The binder covers a surface of a thioredoxin family protein from Campylobacterota where strands, loops and helices meet, presenting aromatic side chains alongside stretches of backbone. Every structure and outcome described here is computed, and none has been tested by experiment.

The target sequence is: MKKLLFLLLLSISLFAYETDSWIHDYDKGLKLAQKEHKNIYLFIGADACKFCKIFKEKTLSQKSVMDRLHKEYILIYLSRDRHTIPKKFEKFGAPRHYFLDQNGKILFATFGVLEPAGFFTILDEAELNRGD

The starting design, an 84-residue minibinder, is: MSREEREREFGRIMFPVIRPNLTVLEAHLDELERMADGAGKREVRALQRQAAELRRQTEALRRNKDAAALRRIHEEATRIFLGL

A model of the two together, with the target as the first chain:
Amino acid sequence: MKKLLFLLLLSISLFAYETDSWIHDYDKGLKLAQKEHKNIYLFIGADACKFCKIFKEKTLSQKSVMDRLHKEYILIYLSRDRHTIPKKFEKFGAPRHYFLDQNGKILFATFGVLEPAGFFTILDEAELNRGD
Amino acid sequence: MSREEREREFGRIMFPVIRPNLTVLEAHLDELERMADGAGKREVRALQRQAAELRRQTEALRRNKDAAALRRIHEEATRIFLGL
Repeated sequence: MKKLLFLLLLSISLFAYETDSWIHDYDKGLKLAQKEHKNIYLFIGADACKFCKIFKEKTLSQKSVMDRLHKEYILIYLSRDRHTIPKKFEKFGAPRHYFLDQNGKILFATFGVLEPAGFFTILDEAELNRGD
Repeated sequence: MSREEREREFGRIMFPVIRPNLTVLEAHLDELERMADGAGKREVRALQRQAAELRRQTEALRRNKDAAALRRIHEEATRIFLGL
């Protein structure tokens, strides 16, 4: 019992971040977005990135945030240390947030740690820019 | 909710987002400065002065969190960070 509970806790630790289950390949995410007729949320981070970690732990841990993201977007996470960053997004800074249409057009972009209320406000702004 | 109420709510929510994001921008520019050569350092220092101005503008909005001003600050900080 105690060892089984420890193994369950360790398994939970191995899936510490919601972004671990997201798409980690830009072209795959783009194809899926076209198939499902959804826009894309692209989060670009790094493994040794304090602000990326804060965003993952404080904002992406919130059920209300993840419910809206899964409903409205194809979710792509790219770490500049582990994943291929397309030339279009080849910048050093992290964290970066891109809201794209189904063809990869940037509808809205921002950076930094976005707390839950601020993140919802950014999502609303991104939806207002769709008419471009 | 009235338009005025929506704008006040935007300011209330986004002020505590923008202030820490200026710290993210400053840290990013400090790292770029350390990596750059002499001419590149001058270019990054100009961006650091711009970021410092955005921080002054943001702190001036602490008591009255004007939504249009905060949007402009956030957009300019984003342009500097993303290289747009």

The binder meets this surface with its first and third helices. Each candidate is built from the working design, the best so far, and compared with it.

The first candidate replaces F with Y at position 81, where the third helix packs against target G93, A94, R96 and F111. Carrying it, the binder is predicted to be impaired in binding. The tyrosine hydrogen-bonds to the backbone of target A94 but loses R96, and binder M35 leaves target F92. The new bond apparently does not repay the lost packing.

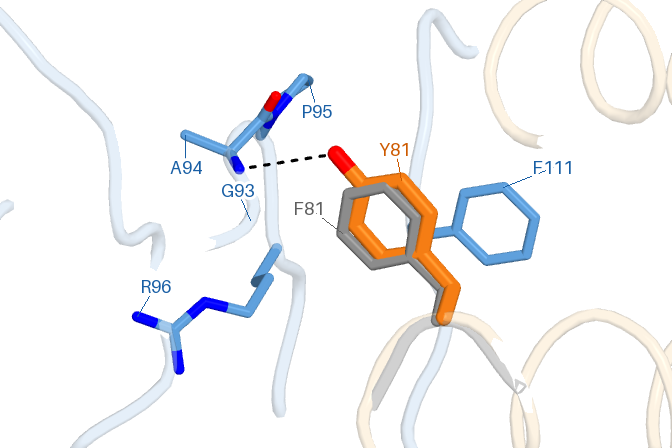
F to Y at position 81 beside target A94, R96 and F111, with the old side chain gray, the new one orange and target residues blue. In every panel, a dashed line is a polar contact in that particular model; only those that persist from model to model count as bonds in the text.

The next candidate combines F to Y at position 81 with G to D at position 83, where glycine grazes target K91. The computed outcome is a loss of binding. The aspartate finds no steady partner, and although the tyrosine now keeps target R96, binder M35 again loses target F92.

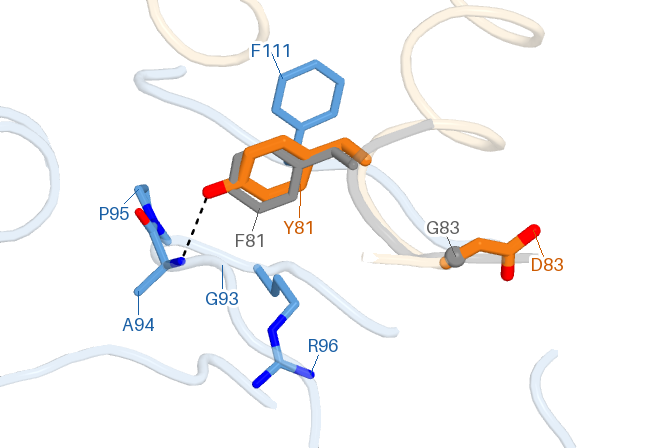
F to Y at position 81 and G to D at position 83, with target G93, A94, R96 and F111.

In the first helix, L to E at position 25 accompanies E to D at position 31; the original residues rest on target F111 and F92, respectively. With both, the binder is predicted to be much weaker. The glutamate only brushes the target, and the aspartate has no lasting contact. Charge beside an aromatic face is plausibly costly, though either replacement could be responsible.

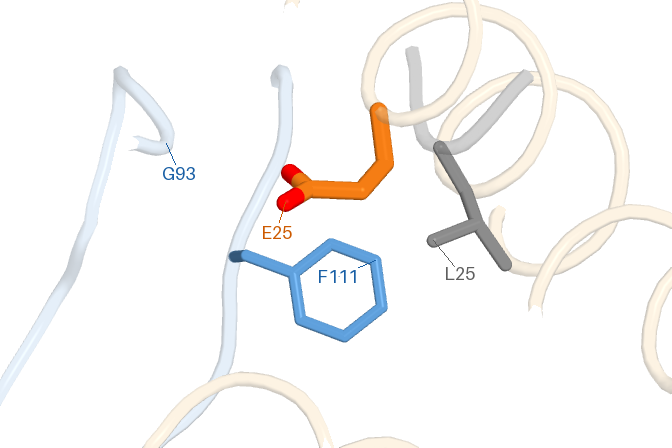
L to E at position 25, near target G93 and F111.

L to V at position 25 alters the same contact with target F111. Next to the working design, this variant is expected to bind worse. Valine still touches the ring, so the contacts offer no clear explanation; its shorter reach and lower helix propensity may matter.

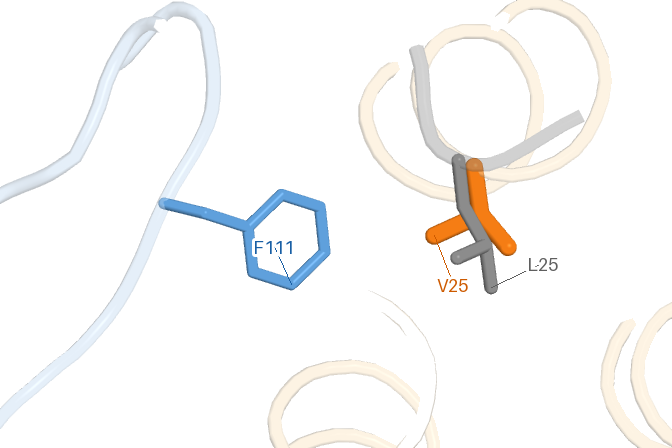
L to V at position 25, against target F111.

A to D at position 27 changes a first-helix residue that just reaches target F51. Carrying it, the binder is improved in predicted binding, and this becomes the working design. The aspartate packs on target F51 and forms a salt bridge with K50, suggesting that this spot suits a longer, acidic side chain.

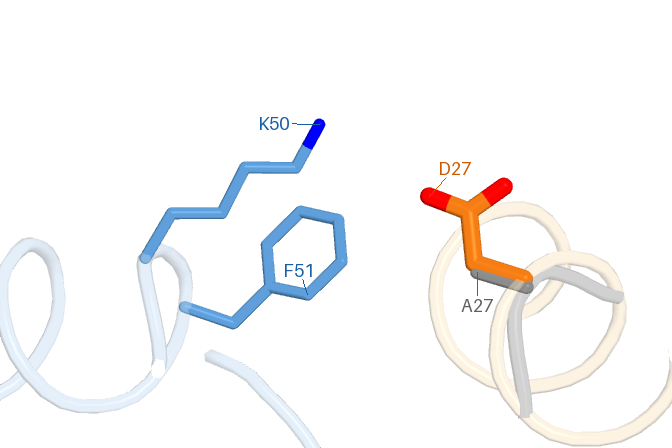
A to D at position 27, with target K50 and F51.

I to V at position 13, which lies against target A117, is paired with F to L at position 81, the ring contacting target G93, A94, R96 and F111. The modelled outcome is a large loss of binding. Valine keeps its contact, whereas leucine retains only target F111. Losing the ring's broad coverage is a likely cause, though the pair cannot establish it.

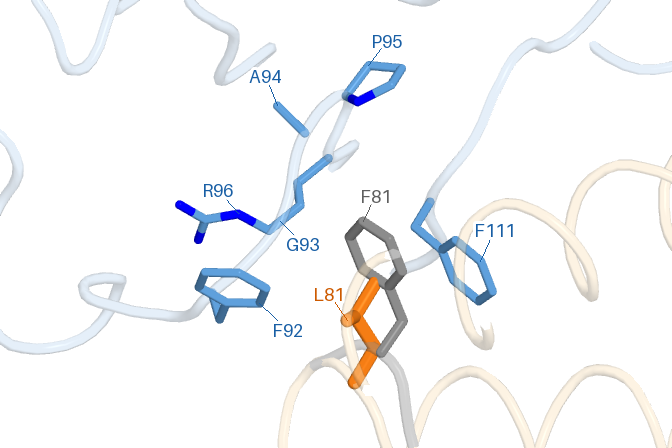
F to L at position 81, with target G93, A94, R96 and F111.

L to W at position 82 enlarges a third-helix residue that sits on target R96 and A109. The resulting binder is probably far weaker, according to the prediction. Tryptophan adds target Y98 and T110, but binder L25 loses target F111, while binder E31 and M35 lose target F92. Its bulk may lever the first helix away.

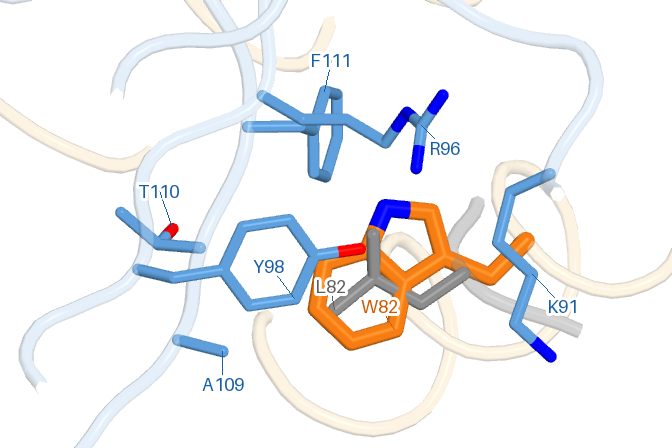
L to W at position 82, among target R96, Y98, A109 and T110.

V to S at position 17, marginally in contact with target V113, L114 and G118, comes with T to L at position 78, which packs on target F111. Next to the working design, this variant is predicted to bind much worse. Serine remains peripheral, and leucine spreads onto target A109 and T110 as binder L82 loses target A109. Crowding or lost hydrophobic character could be at fault.

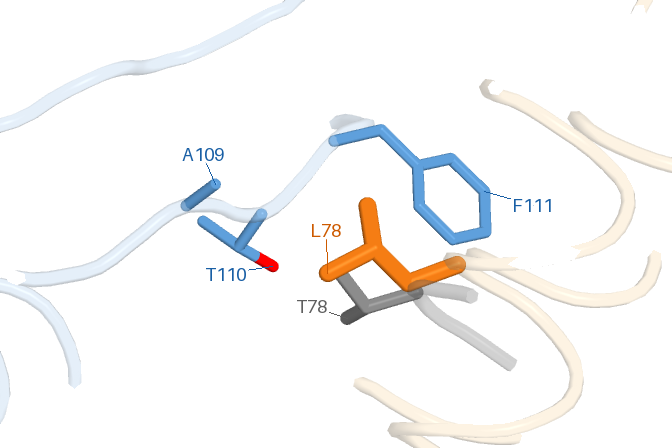
T to L at position 78, with target A109, T110 and F111.

Another candidate joins T to V at position 23, which skims target F51, with H to N at position 28, which leans on target F92. Carrying both, the binder is improved in modelled binding, and both enter the working design. Valine stays marginal, asparagine hydrogen-bonds to the backbone of target A94, and binder L32 regains target F92. The amide's fit to the loop is an attractive explanation, but neither replacement is tested alone.

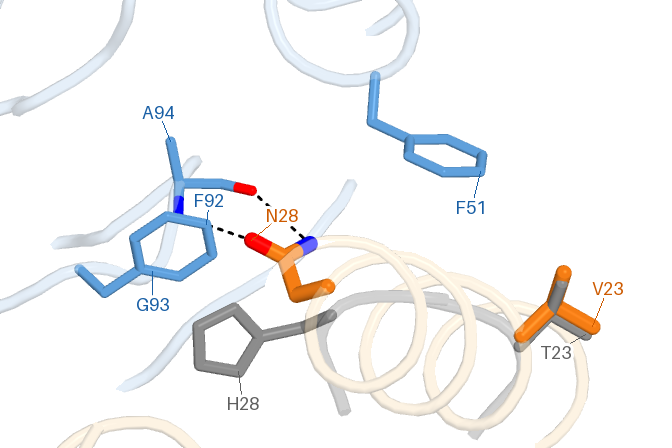
H to N at position 28 and T to V at position 23, with target F51, F92 and A94.

I to V at position 13, against target A117, returns with H to L at position 74, where histidine hydrogen-bonds to target T110 and packs on I122. The predicted outcome is no real change in binding, so the working design stands. Valine holds its contact, while leucine hardly reaches either partner, suggesting that the histidine's bond is dispensable.

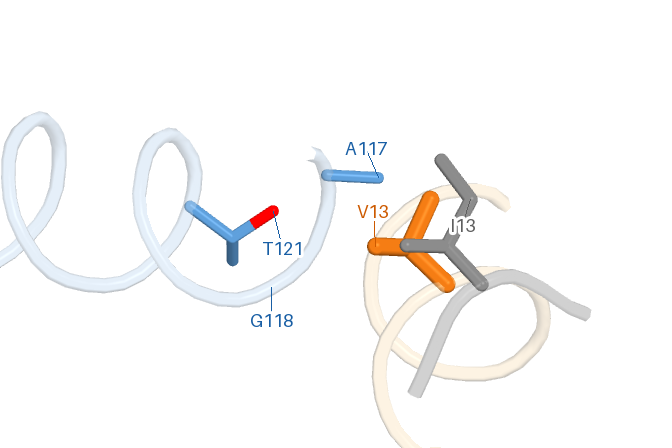
I to V at position 13, facing target A117, G118 and T121.

L to I at position 82 reshapes the side chain on target R96 and A109. The binder is probably no different in predicted strength, and leucine stays. Isoleucine trades target A109 for Y98, so an aliphatic group of equal size seems to serve equally well.

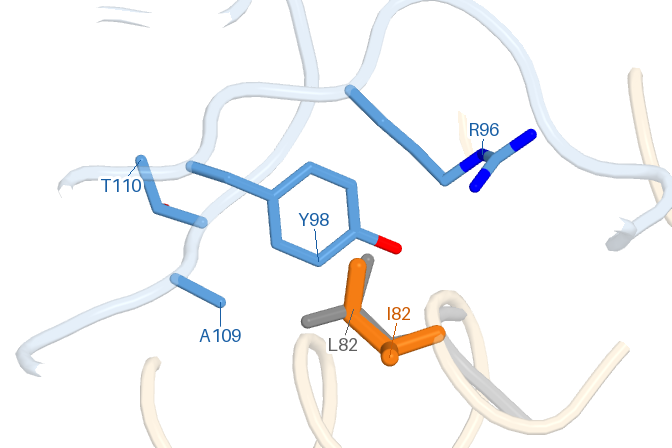
L to I at position 82, with target R96, Y98 and A109.

I to L at position 13 moves the branch point of the residue facing target A117. Next to the working design, this variant is expected to bind worse. Leucine only grazes target A117 and T121. Since valine and isoleucine both maintain the contact, branching near the backbone may fit best.

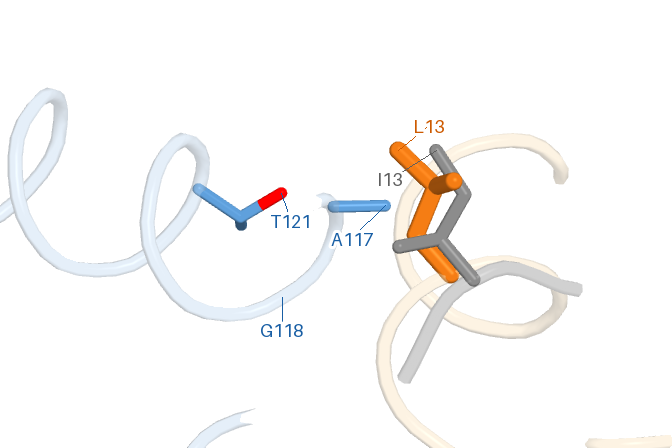
L in place of I at position 13, near target A117 and T121.

F to L at position 81 now appears alone, replacing the ring that spans target G93, A94, R96 and F111. Carrying it, the binder is impaired in computed binding. Leucine keeps only target G93 and F111, supporting the inference that this site needs a broad, flat side chain.

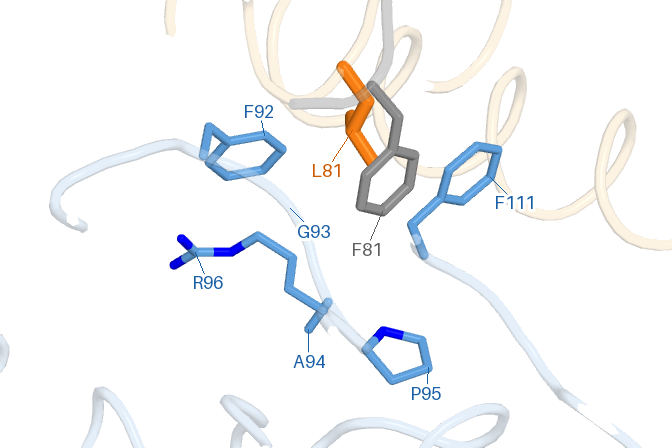
F to L at position 81, beside target G93, A94, R96 and F111.

L to F at position 82 places a ring where leucine meets target R96 and A109. The predicted outcome is a loss of binding. Phenylalanine adds packing on target Y98, T110 and F111 and a backbone hydrogen bond to K91. These gains do not explain the result, though, as with tryptophan, a ring may simply fit poorly.

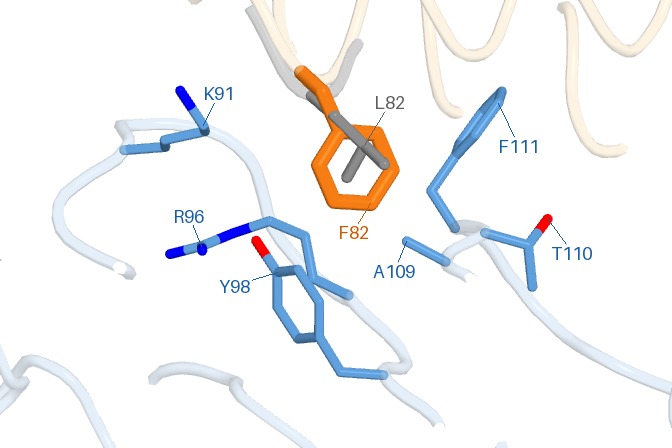
L to F at position 82, with target K91, R96, Y98 and F111.

N to E at position 21 is combined with L to Q at position 32. The asparagine hydrogen-bonds to the backbone of target F111 and V113, and the leucine packs on target F92. This binder is predicted to be far weaker. Glutamate exchanges both bonds for one to target T110, glutamine scarcely meets F92, and binder N28 loses its bond to target A94. A carboxylate cannot donate hydrogen bonds as an amide does, which may explain part of the loss.

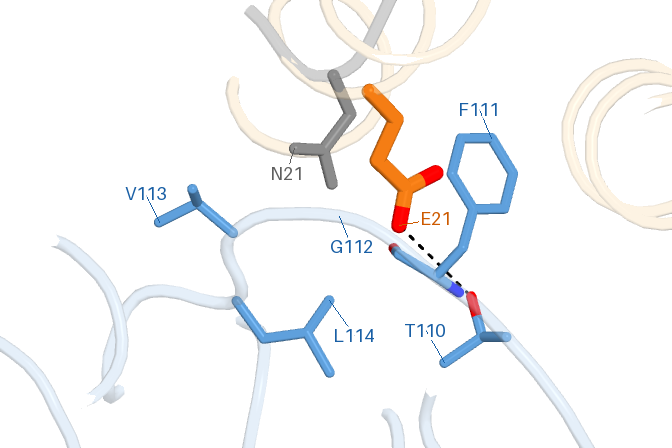
N to E at position 21, along target T110, F111, G112 and V113.

P to L at position 20 replaces a first-helix residue with no steady target contact. Next to the working design, this variant is modelled to bind better, and it is carried forward. Leucine packs on target V113 and binder V24 recovers target G112, although binder H74 loses its bond to target T110. Added hydrophobic contact probably helps, and removing proline may also steady the helix.

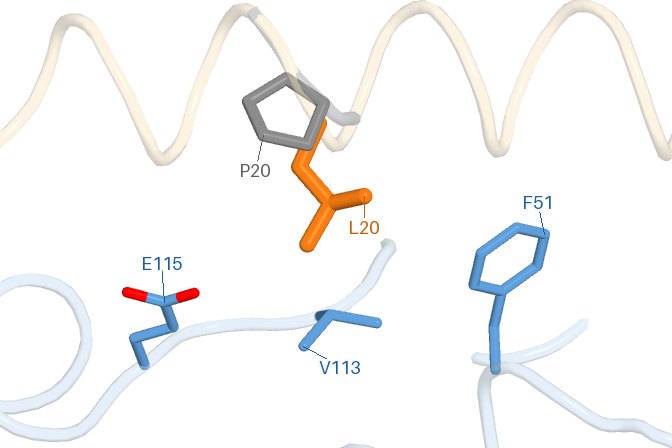
P to L at position 20, with target F51, V113 and E115.

L to N at position 82 changes a residue now resting on target R96, A109 and T110. Carrying it, the binder is impaired in predicted binding. Asparagine touches these residues only lightly, presumably being too short and polar to replace the packing.

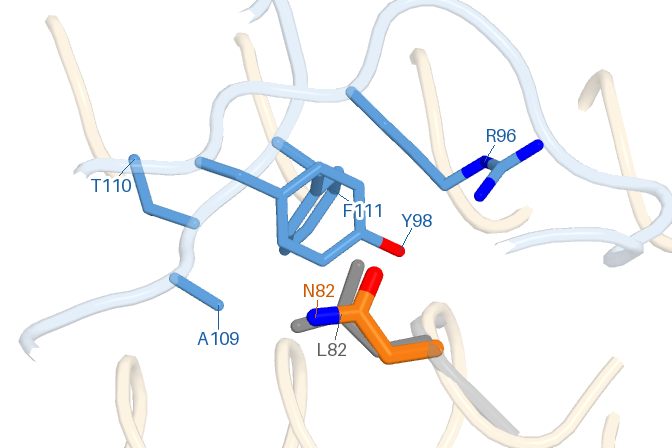
L to N at position 82, near target R96, A109 and T110.

E to F at position 31 replaces a glutamate that forms a salt bridge with target R80 and packs on F92. The computed outcome is no real change in binding, and glutamate is retained. Phenylalanine keeps only target F92, so ring packing may offset the lost bridge.

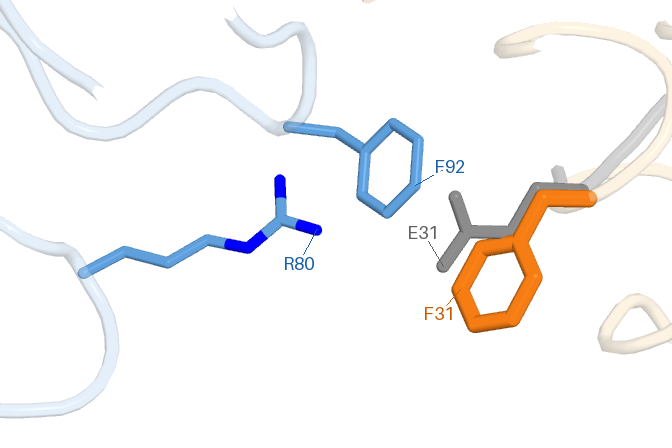
E to F at position 31, with target R80 and F92.

The best design overall carries P to L at position 20, T to V at position 23, A to D at position 27 and H to N at position 28. It has a confidently modelled interface and is predicted to bind far better than the start.

Its sequence is: MSREEREREFGRIMFPVIRLNLVVLEDNLDELERMADGAGKREVRALQRQAAELRRQTEALRRNKDAAALRRIHEEATRIFLGL

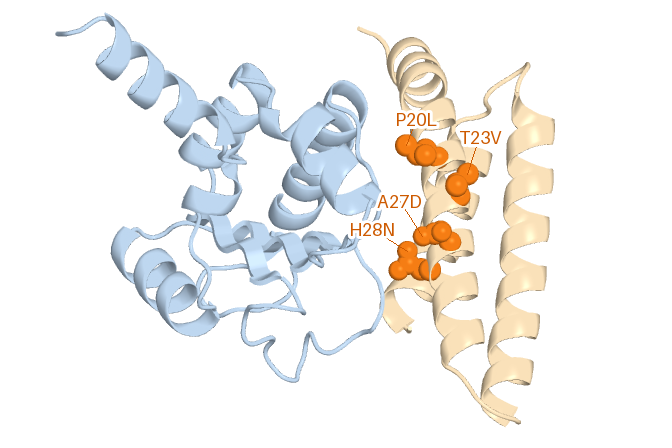
The final complex, with the target pale blue, the binder pale orange and side chains that differ from the start as orange spheres.

The predictions favor hydrophobic cover for target F111, supplied by binder V24, L25, T78 and F81, and for target F92, supplied by binder L32 and M35. Binder F10, I13 and M14 cover the target helix around A117 and T121. Position 81 prefers phenylalanine, position 82 a medium aliphatic residue, positions 20 and 25 leucine, and position 13 apparently a β-branched side chain. Amides at positions 21 and 28 suit the target's loop backbone, though that evidence comes from paired replacements. Aspartate is favored at position 27, even though its bridge to target K50 is absent from the final model. The predictions argue against tyrosine or leucine at position 81, aromatic rings or asparagine at position 82 and, more tentatively, acidic residues at positions 21 and 25.